# Nanobody mutations against a DUF5678 domain-containing protein

Target, a DUF5678 domain-containing protein: MDAVPAVNKERLVAQGEALYQQRLKSQLDPTYHGQIVAIEVESGDYFIGKSVTEAARKAREKYPEKVFYFVKIGFPAVHVRR

Starting nanobody, numbered sequentially like the target: QVQLVESGGGSVQAGGSLRLSCAASGVTDGIIAMGWFRQAPGKQREFVAAIRWSDDKTYYADSVKGRFTITRDNAKNTMYLQMDSLKPEDTAVYYCNALKETSTGRIKSYWGQGTQVTVSS

Backbone model:
């Protein structure tokens, strides 16, 4: 996907951050500290990789037409990937 | 599809020791980490310790560093938590957790039923 509408991006970020903070952080930090989690916010499924590219590859294998929220485990600031 | 069974909980006096065990059974291929969490009455479940399956690297909450030691037996898919120098604030239900990566890369989380640890002053 080449573009994410600004409204959809803001909602995806909010949903992904909530999923991460409320459910995933306690399970993944510190064990996977510094690794990347890709979150598909509608299903709640998530994928872990040593890089954004690796996590995205796993996520796209199952969800080839979805956009994902990415978090570096244990760090602020992430991005939505097209 | 993965079953986790905790054992080893009980009551001890402050300063005492307990050893918890967690045995994983069922479809255990793809387990990537196991760990311990605990929940005291009226509090949120909190991380205690974990071991990463690929390299046996261990992680501890600050509150238990130096007192608790997590280990595993690779042959049995069993994880242990040695708890020394126990304090009343360690009183909680302790839950075993396992993370499993499926063949498609999805991560699934599994929990045991919990085992009570009570530390009296």
């Amino acid at each position: 996907m080449d573009a994410v509408p600004a409204v959809n991006k803001e909602r995806l970020v909010a949903q992904g951050e909530a999923l991460y903070q409320q459910r995933l952080k306690s399970q993944l930090d510190p064990t996977y500290h510094g690794q990347i989690v890709a979150i598909e916010v509608e299903s709640g499924d998530y994928f872990i990789g040593k890089s954004v590219t690796e996590a995205a590859r796993k996520a796209r294998e199952k969800y080839p037409e979805k956009v994902f929220y990415f978090v570096k485990i244990g760090f602020p600031a992430v991005h939505v990937r097209r | 599809q993965v079953q986790l069974v905790e054992s080893g909980g009980g009551s001890v006096q402050a300063g005492g020791s307990l050893r918890l065990s967690c045995a994983a059974s069922g479809v255990t291929d793809g387990i990537i980490a196991m760990g311990w969490f605990r929940q005291a009455p009226g509090k949120q479940r909190e991380f205690v310790a974990a071991i990463r399956w690929s390299d046996d690297k261990t992680y501890y909450a600050d509150s238990v560093k130096g007192r608790f030691t997590i280990t595993r037996d690779n042959a049995k898919n069993t994880m242990y938590l040695q708890m020394d120098s126990l304090k009343p604030e360690d009183t909680a239900v302790y839950y075993c957790n396992a993370l499993k990566e499926t063949s498609t890369g999805r991560i699934k989380s599994y929990w045991g039923q919990g085992t009570q640890v009570t530390v009296s002053s």

Every structure and outcome described here is a computational prediction, not a measurement.

## Step 1: R106K/S109T

R106K/S109T outperforms the starting nanobody in silico. In CDR3, K106 keeps arginine's salt bridge to target D45, still lies near the like-charged target K62, and adds packing on target F47. T109 retains serine's hydrogen bond to target Q27 and adds one to target Y46. Either mutation could account for the gain. Both enter the template, the best design so far and the basis for each new step.

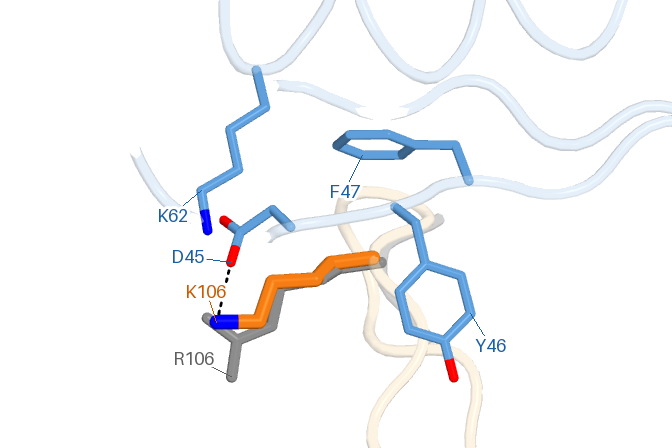
R106K beside target D45, Y46, F47 and K62, with the old side chain gray, the new one orange and target residues blue. Throughout, dashed lines are the polar contacts of just the one model drawn; the text goes by what most predictions agree on, which may be fewer bonds.

## Step 2: A33Q/L99F/T109N

A33Q/L99F/T109N underperforms the template badly in silico and yields no reliable bound structure. In the template, CDR1's A33 packs against target Y32, CDR3's L99 grazes that area, and T109 hydrogen-bonds to target Q27 and Y46. The larger replacements may crowd the interface, but their effects cannot be separated.

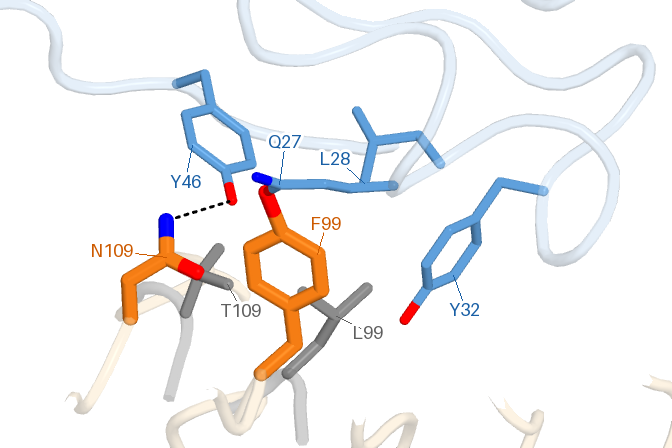
L99F and T109N with target Q27, L28, Y32 and Y46.

## Step 3: I32G

I32G alone outperforms the template in silico and is kept. This CDR1 isoleucine packed on target Y32 and hydrogen-bonded to it through the backbone, whereas glycine makes only glancing contact.

The surrounding contacts shift. Binder R52 and Y59 reach target H33, while R52 stops packing on target Y32. Binder E101 trades its salt bridge with target K58 for a hydrogen bond to target Y32, and framework F37 leaves target S26. Removing the side chain probably lets the nanobody settle differently.

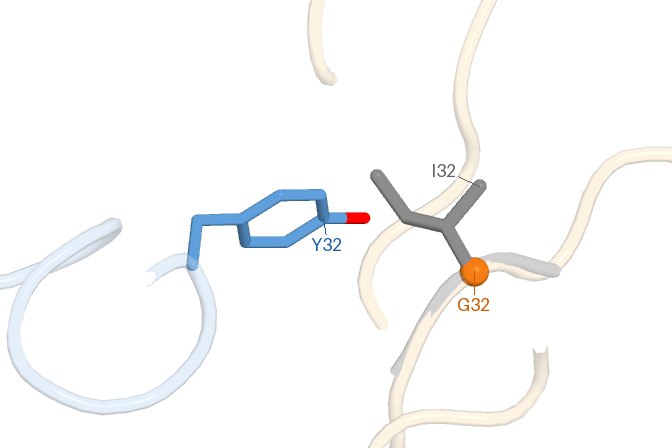
I32G near target Y32, with the old binder laid onto the new pose.

## Step 4: D56K/T104E/I107L

With D56K/T104E/I107L, the design underperforms severely in silico, and its placement becomes uncertain. CDR2's D56 had no lasting target contact, and CDR3's T104 only brushed target F47 and K58. I107 packed on target L28, Y32 and I48, with a backbone hydrogen bond to target Y46. It had the most to lose, but this combination cannot assign blame.

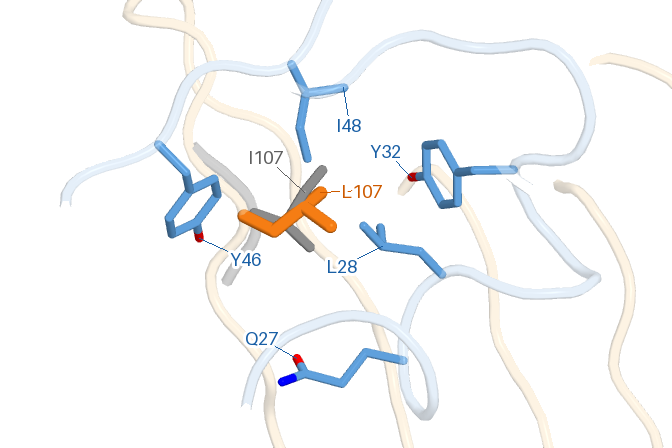
I107L among target Q27, L28, Y32, Y46 and I48.

## Step 5: T28E/E101I

T28E/E101I performs on a par with the template in silico and is not adopted. CDR1 position 28 makes no steady contact either way. I101 gives up glutamate's hydrogen bond to target Y32 but packs on both that ring and target I48. Binder I107 exchanges packing on target Y32 for Y46, and L99 gains target Q27. The added nonpolar contact may simply offset the lost bond.

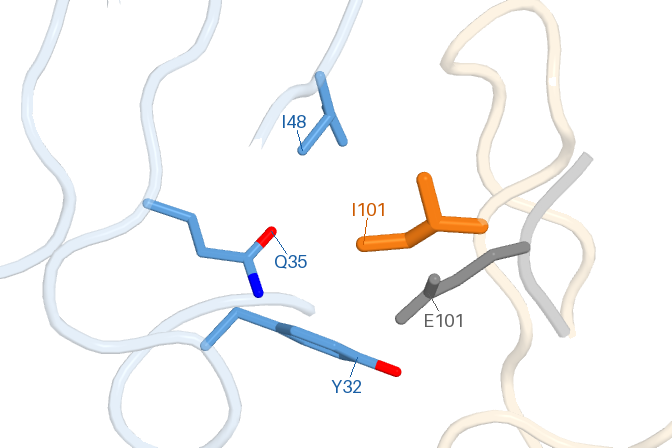
E101I with target Y32, Q35 and I48.

## Step 6: R52T/G105R

R52T/G105R underperforms by a wide margin in silico, leaving no dependable pose. CDR2's R52 hydrogen-bonded to the backbone of target T31 and H33, a reach threonine is unlikely to match. CDR3's G105 formed a backbone-to-backbone hydrogen bond with target I48, and such a close approach may leave little room for arginine.

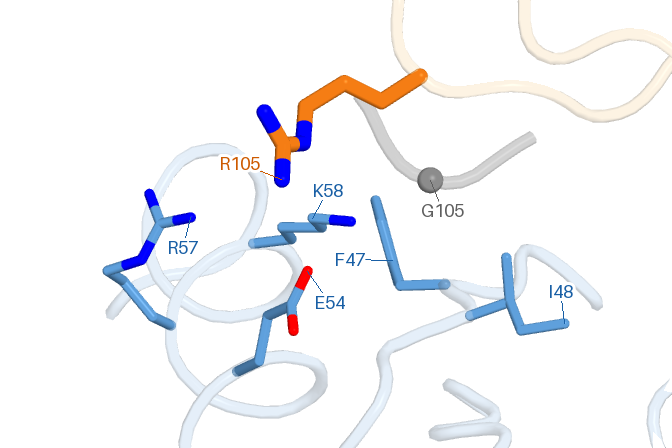
G105R near target F47, I48 and K58, with the variant laid onto the earlier pose.

## Step 7: D55S/E101I/I107L

D55S/E101I/I107L strongly outperforms the template in silico, and all three mutations carry forward. CDR2 position 55 stays off the interface. I101 again packs on target Y32 and I48. L107 preserves the backbone bond to target Y46 and packs on target Q27, L28 and Y46, leaving Y32 and I48. Binder R52 loses its bond to target H33 but packs on target T31 and Y32.

E101I brought no gain alongside T28E, and I107L was part of step 4's loss. Together they may divide this nonpolar surface more effectively, although D55S could also contribute.

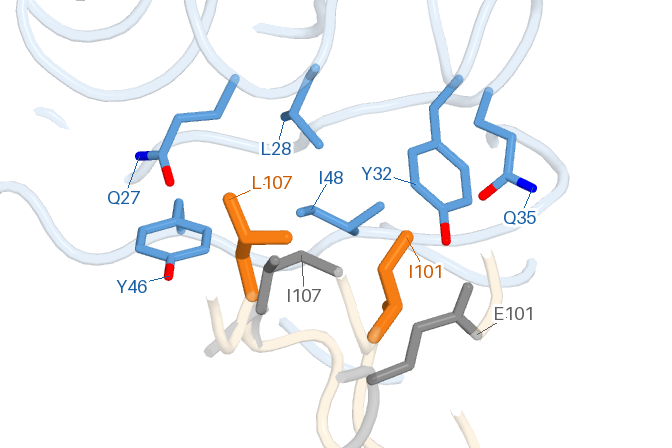
I107L and E101I against target Q27, L28, Y32, Y46 and I48.

## Step 8: R52N/Y59R/G105L

R52N/Y59R/G105L heavily underperforms in silico, and no convincing complex emerges. In CDR2, R52 and Y59 together covered the target loop from P30 to H33. Asparagine shortens one side chain, and arginine replaces the other's flat ring with a flexible charge. Leucine also adds bulk where G105 met the backbone of target I48. Any of these could be responsible.

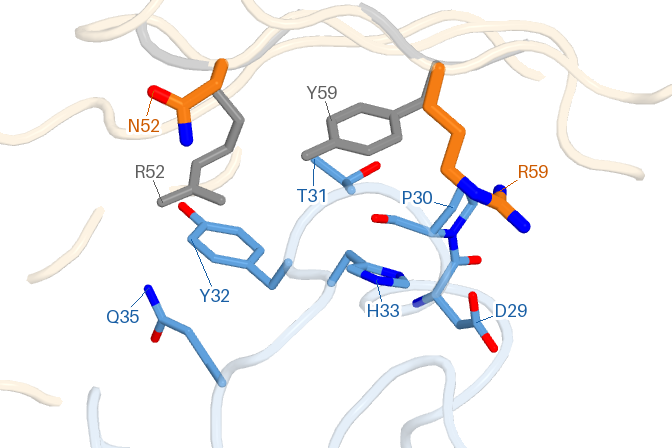
Y59R and R52N by target P30, T31, Y32 and H33, with the variant laid onto the earlier pose.

## Step 9: R52D/Y59W/L99K

In silico, R52D/Y59W/L99K underperforms sharply. D52 loses all of arginine's steady contacts, and W59 keeps target P30 and T31 but not H33. K99 packs on target Q27 and Y32, adding a backbone hydrogen bond to the latter. Binder A33 moves from target Y32 to T31, and T109 loses its bond to target Q27. A weaker hold on the target loop is a plausible cause.

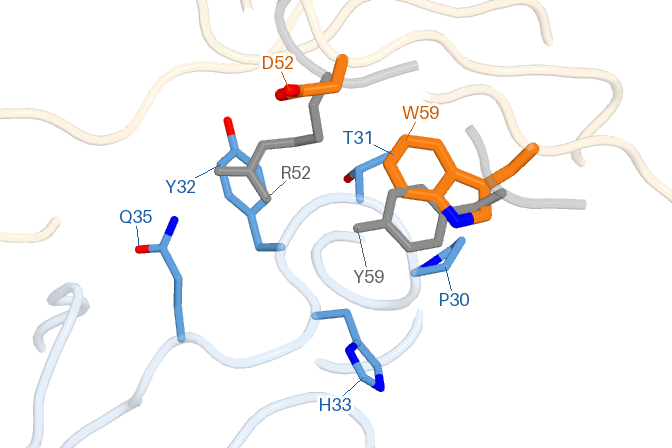
Y59W and R52D beside target P30, T31, Y32 and H33.

## Step 10: R52Y/K106A/L107P

R52Y/K106A/L107P also underperforms greatly in silico, with no trustworthy pose. Tyrosine replaces the arginine bonded to target T31. Alanine cannot keep K106's salt bridge to target D45 or its side-chain hydrogen bond to the target Y46 backbone. Proline lacks a backbone NH, which may disrupt position 107's bond to that same tyrosine.

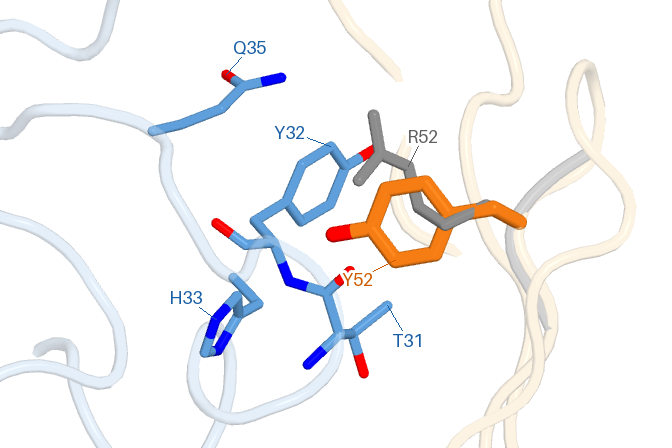
R52Y near target T31, Y32 and H33, with the variant laid onto the earlier pose.

## Step 11: L107Y

L107Y by itself underperforms drastically in silico, and the nanobody can no longer be placed reliably. Leucine sat against target Q27, L28 and Y46. That space accommodates leucine or isoleucine, but appears too tight for a rigid aromatic ring with a polar tip.

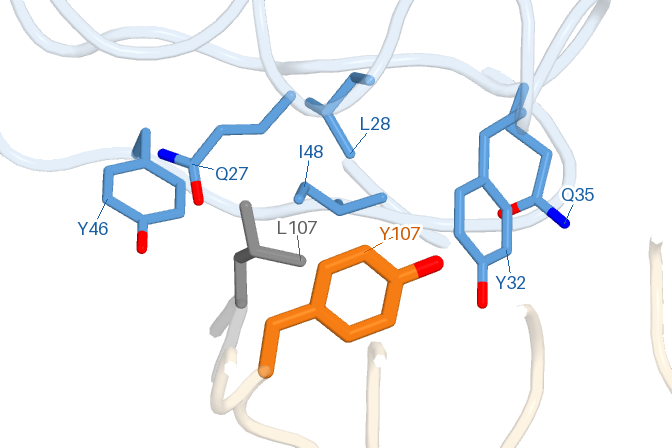
L107Y among target Q27, L28, Y32 and Y46, with the variant laid onto the earlier pose.

## Step 12: A50V/S103G/G105D

The A50V/S103G/G105D variant underperforms by far in silico and lacks a credible pose. CDR2's A50 packed on target T31, while CDR3's S103 only skimmed target K58. Valine adds bulk, glycine may loosen the loop, and aspartate brings a charge to the backbone contact with target I48. Their contributions are unresolved here.

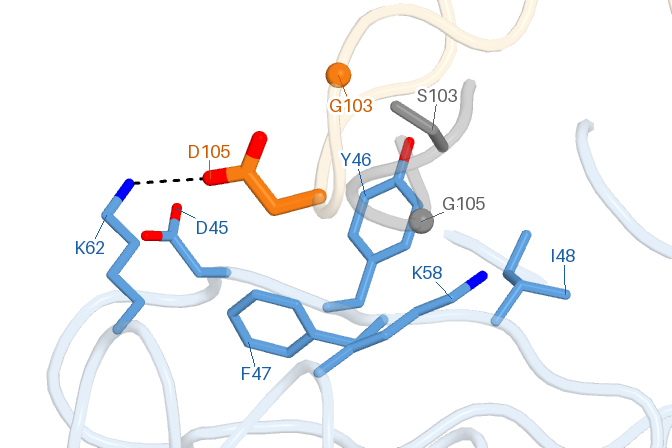
G105D and S103G near target D45, F47, I48 and K58.

## Step 13: K100F/T104E

K100F/T104E substantially underperforms in silico, again without a reliable complex. Binder K100 had no persistent target contact, and T104 only brushed target F47 and K58. The contacts do not explain this result, though a change in CDR3 shape is possible.

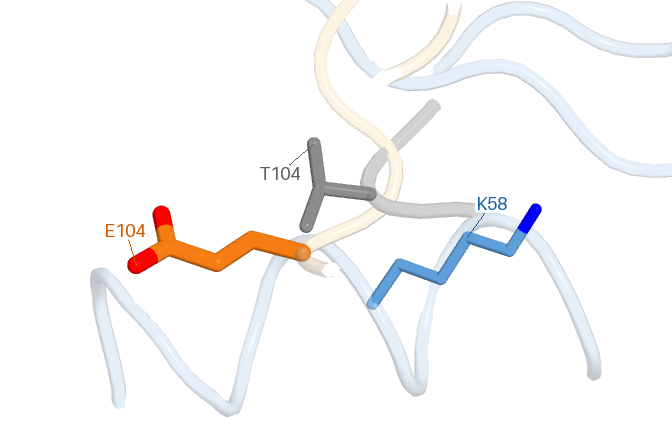
T104E near target K58.

## Step 14: W53T/T104E/T109S

W53T/T104E/T109S outperforms the template in silico and replaces it. CDR2 position 53 has no steady contact before or after. E104 remains at the fringe of target F47 and K58, forming no stable salt bridge. S109, the starting residue, keeps the bond to target Q27, while binder R52 loses its bond to target T31.

The contacts offer no clear reason for the gain. Since T104E and I107L both now belong to the template, suspicion falls on D56K in step 4 and K100F in step 13, though neither is tested alone.

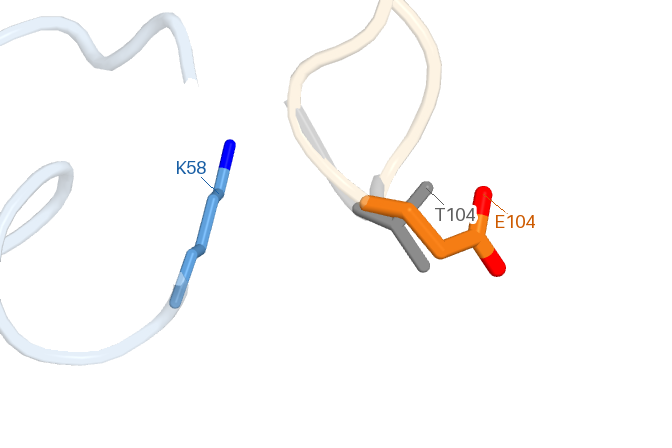
T104E alongside target K58.

## Step 15: R52E/L99Y/I101A

R52E/L99Y/I101A falls far short, underperforming in silico with no well-defined pose. All three original residues packed on target Y32, with R52 also covering target T31 and I101 covering target I48. Reversing a charge, adding a ring and trimming a side chain probably dismantles the packing around that tyrosine.

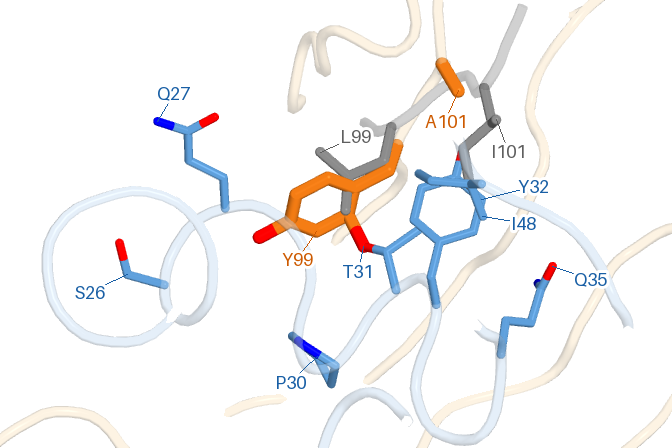
L99Y and I101A around target Q27, T31, Y32 and I48.

## Step 16: G32R

G32R alone underperforms severely in silico, leaving the binding pose uncertain. Binder G32 made only slight contact with target Y32. Since glycine also beats isoleucine here, its value probably lies in the room or backbone freedom it provides.

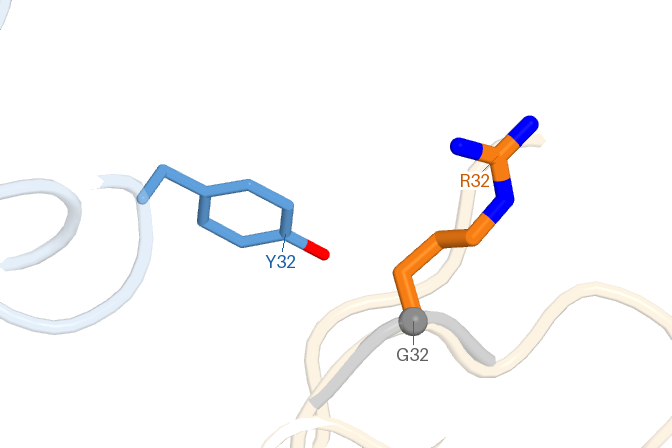
G32R near target Y32, with the variant laid onto the earlier pose.

## Step 17: I101R/S103L

For I101R/S103L, the outcome is a large underperformance in silico, with no secure placement. Arginine puts a long, positive side chain where I101 packed on target Y32 and I48, which may suit that surface poorly. S103 was only marginally near target K58, but leucine's effect cannot be excluded.

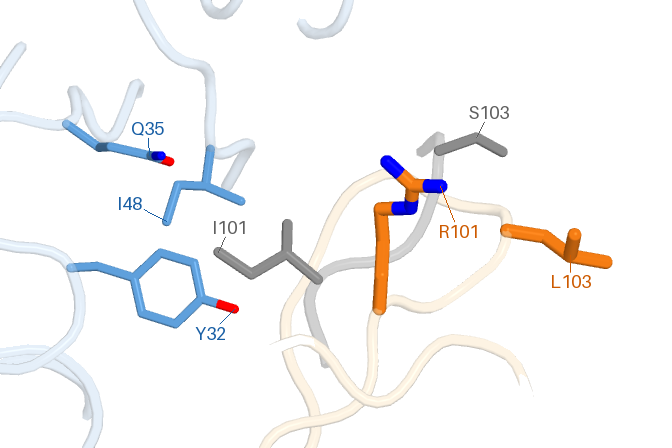
I101R and S103L with target Y32, Q35 and I48.

## Step 18: G105S

G105S underperforms in silico, plainly but not drastically. Serine keeps the backbone bond to target I48, adds a side-chain hydrogen bond to that backbone, and packs on target F47 and I48. Binder L99 also gains target Q27. These additions do not explain the loss. Glycine may permit a CDR3 conformation that side chains strain, consistent with the other variants at 105.

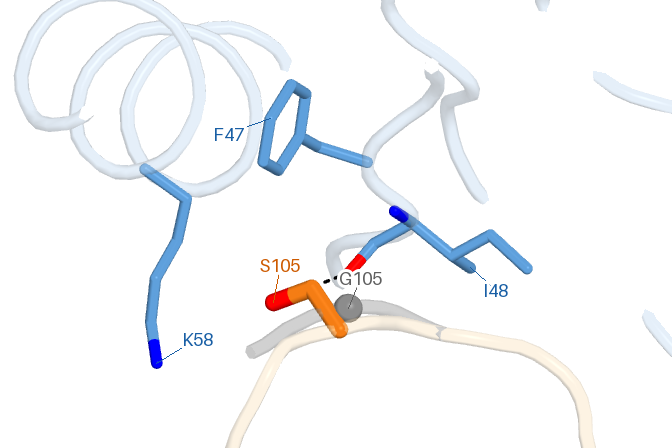
G105S beside target F47, I48 and K58.

## Step 19: A50V

On its own, A50V underperforms by a large margin in silico. Valine packs on target T31 just as alanine did, so no lost contact accounts for this. Its branched side chain may crowd the target loop or neighboring binder residues, and it could have been enough to cause step 12's loss.

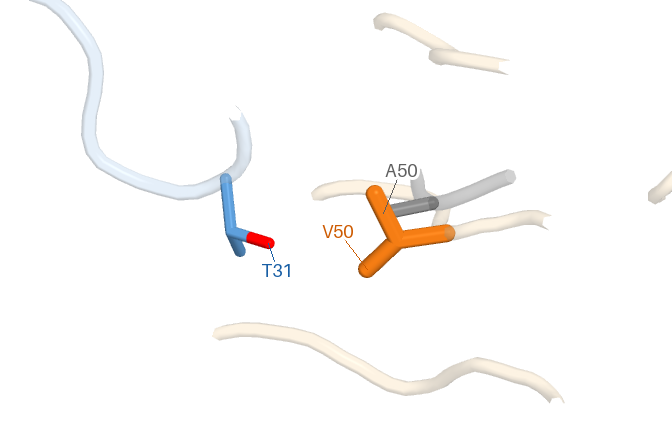
A50V against target T31.

## The final design and what the target favors

The best design is the template from step 14, carrying I32G/W53T/D55S/E101I/T104E/R106K/I107L. It far outperforms the starting nanobody in silico and has a confidently predicted interface.

Final sequence: QVQLVESGGGSVQAGGSLRLSCAASGVTDGIGAMGWFRQAPGKQREFVAAIRTSSDKTYYADSVKGRFTITRDNAKNTMYLQMDSLKPEDTAVYYCNALKITSEGKLKSYWGQGTQVTVSS

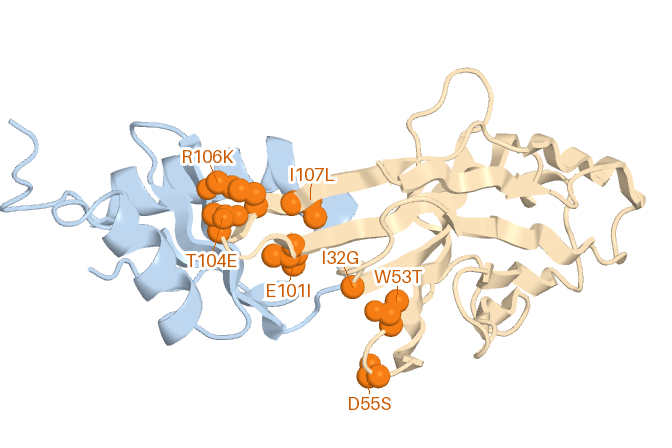
The final complex, with the target pale blue, the binder pale orange and side chains that differ from the start as orange spheres.

The predictions favor a binder that covers two neighboring regions. On the target's P30–Y32 loop, binder F47 and Y59 lay aromatic rings against P30, while A50, R52 and Y59 meet T31. Binder A33, R52, L99 and I101 surround target Y32. Arginine looks worth keeping at 52, since every variant replacing it does far worse, although each carries other mutations.

Along the target's D45–I48 strand, the predictions favor backbone hydrogen bonds from binder G105 and L107, with a positive residue at 106 facing target D45. Aliphatic side chains at 101 and 107 cover target I48 and L28 respectively, and serine or threonine at 109 hydrogen-bonds to target Q27.

The clearest thing to avoid is added bulk. Single mutations favor glycine at binder positions 32 and 105, alanine over valine at 50, and leucine over tyrosine at 107, even where the larger residue makes more contacts.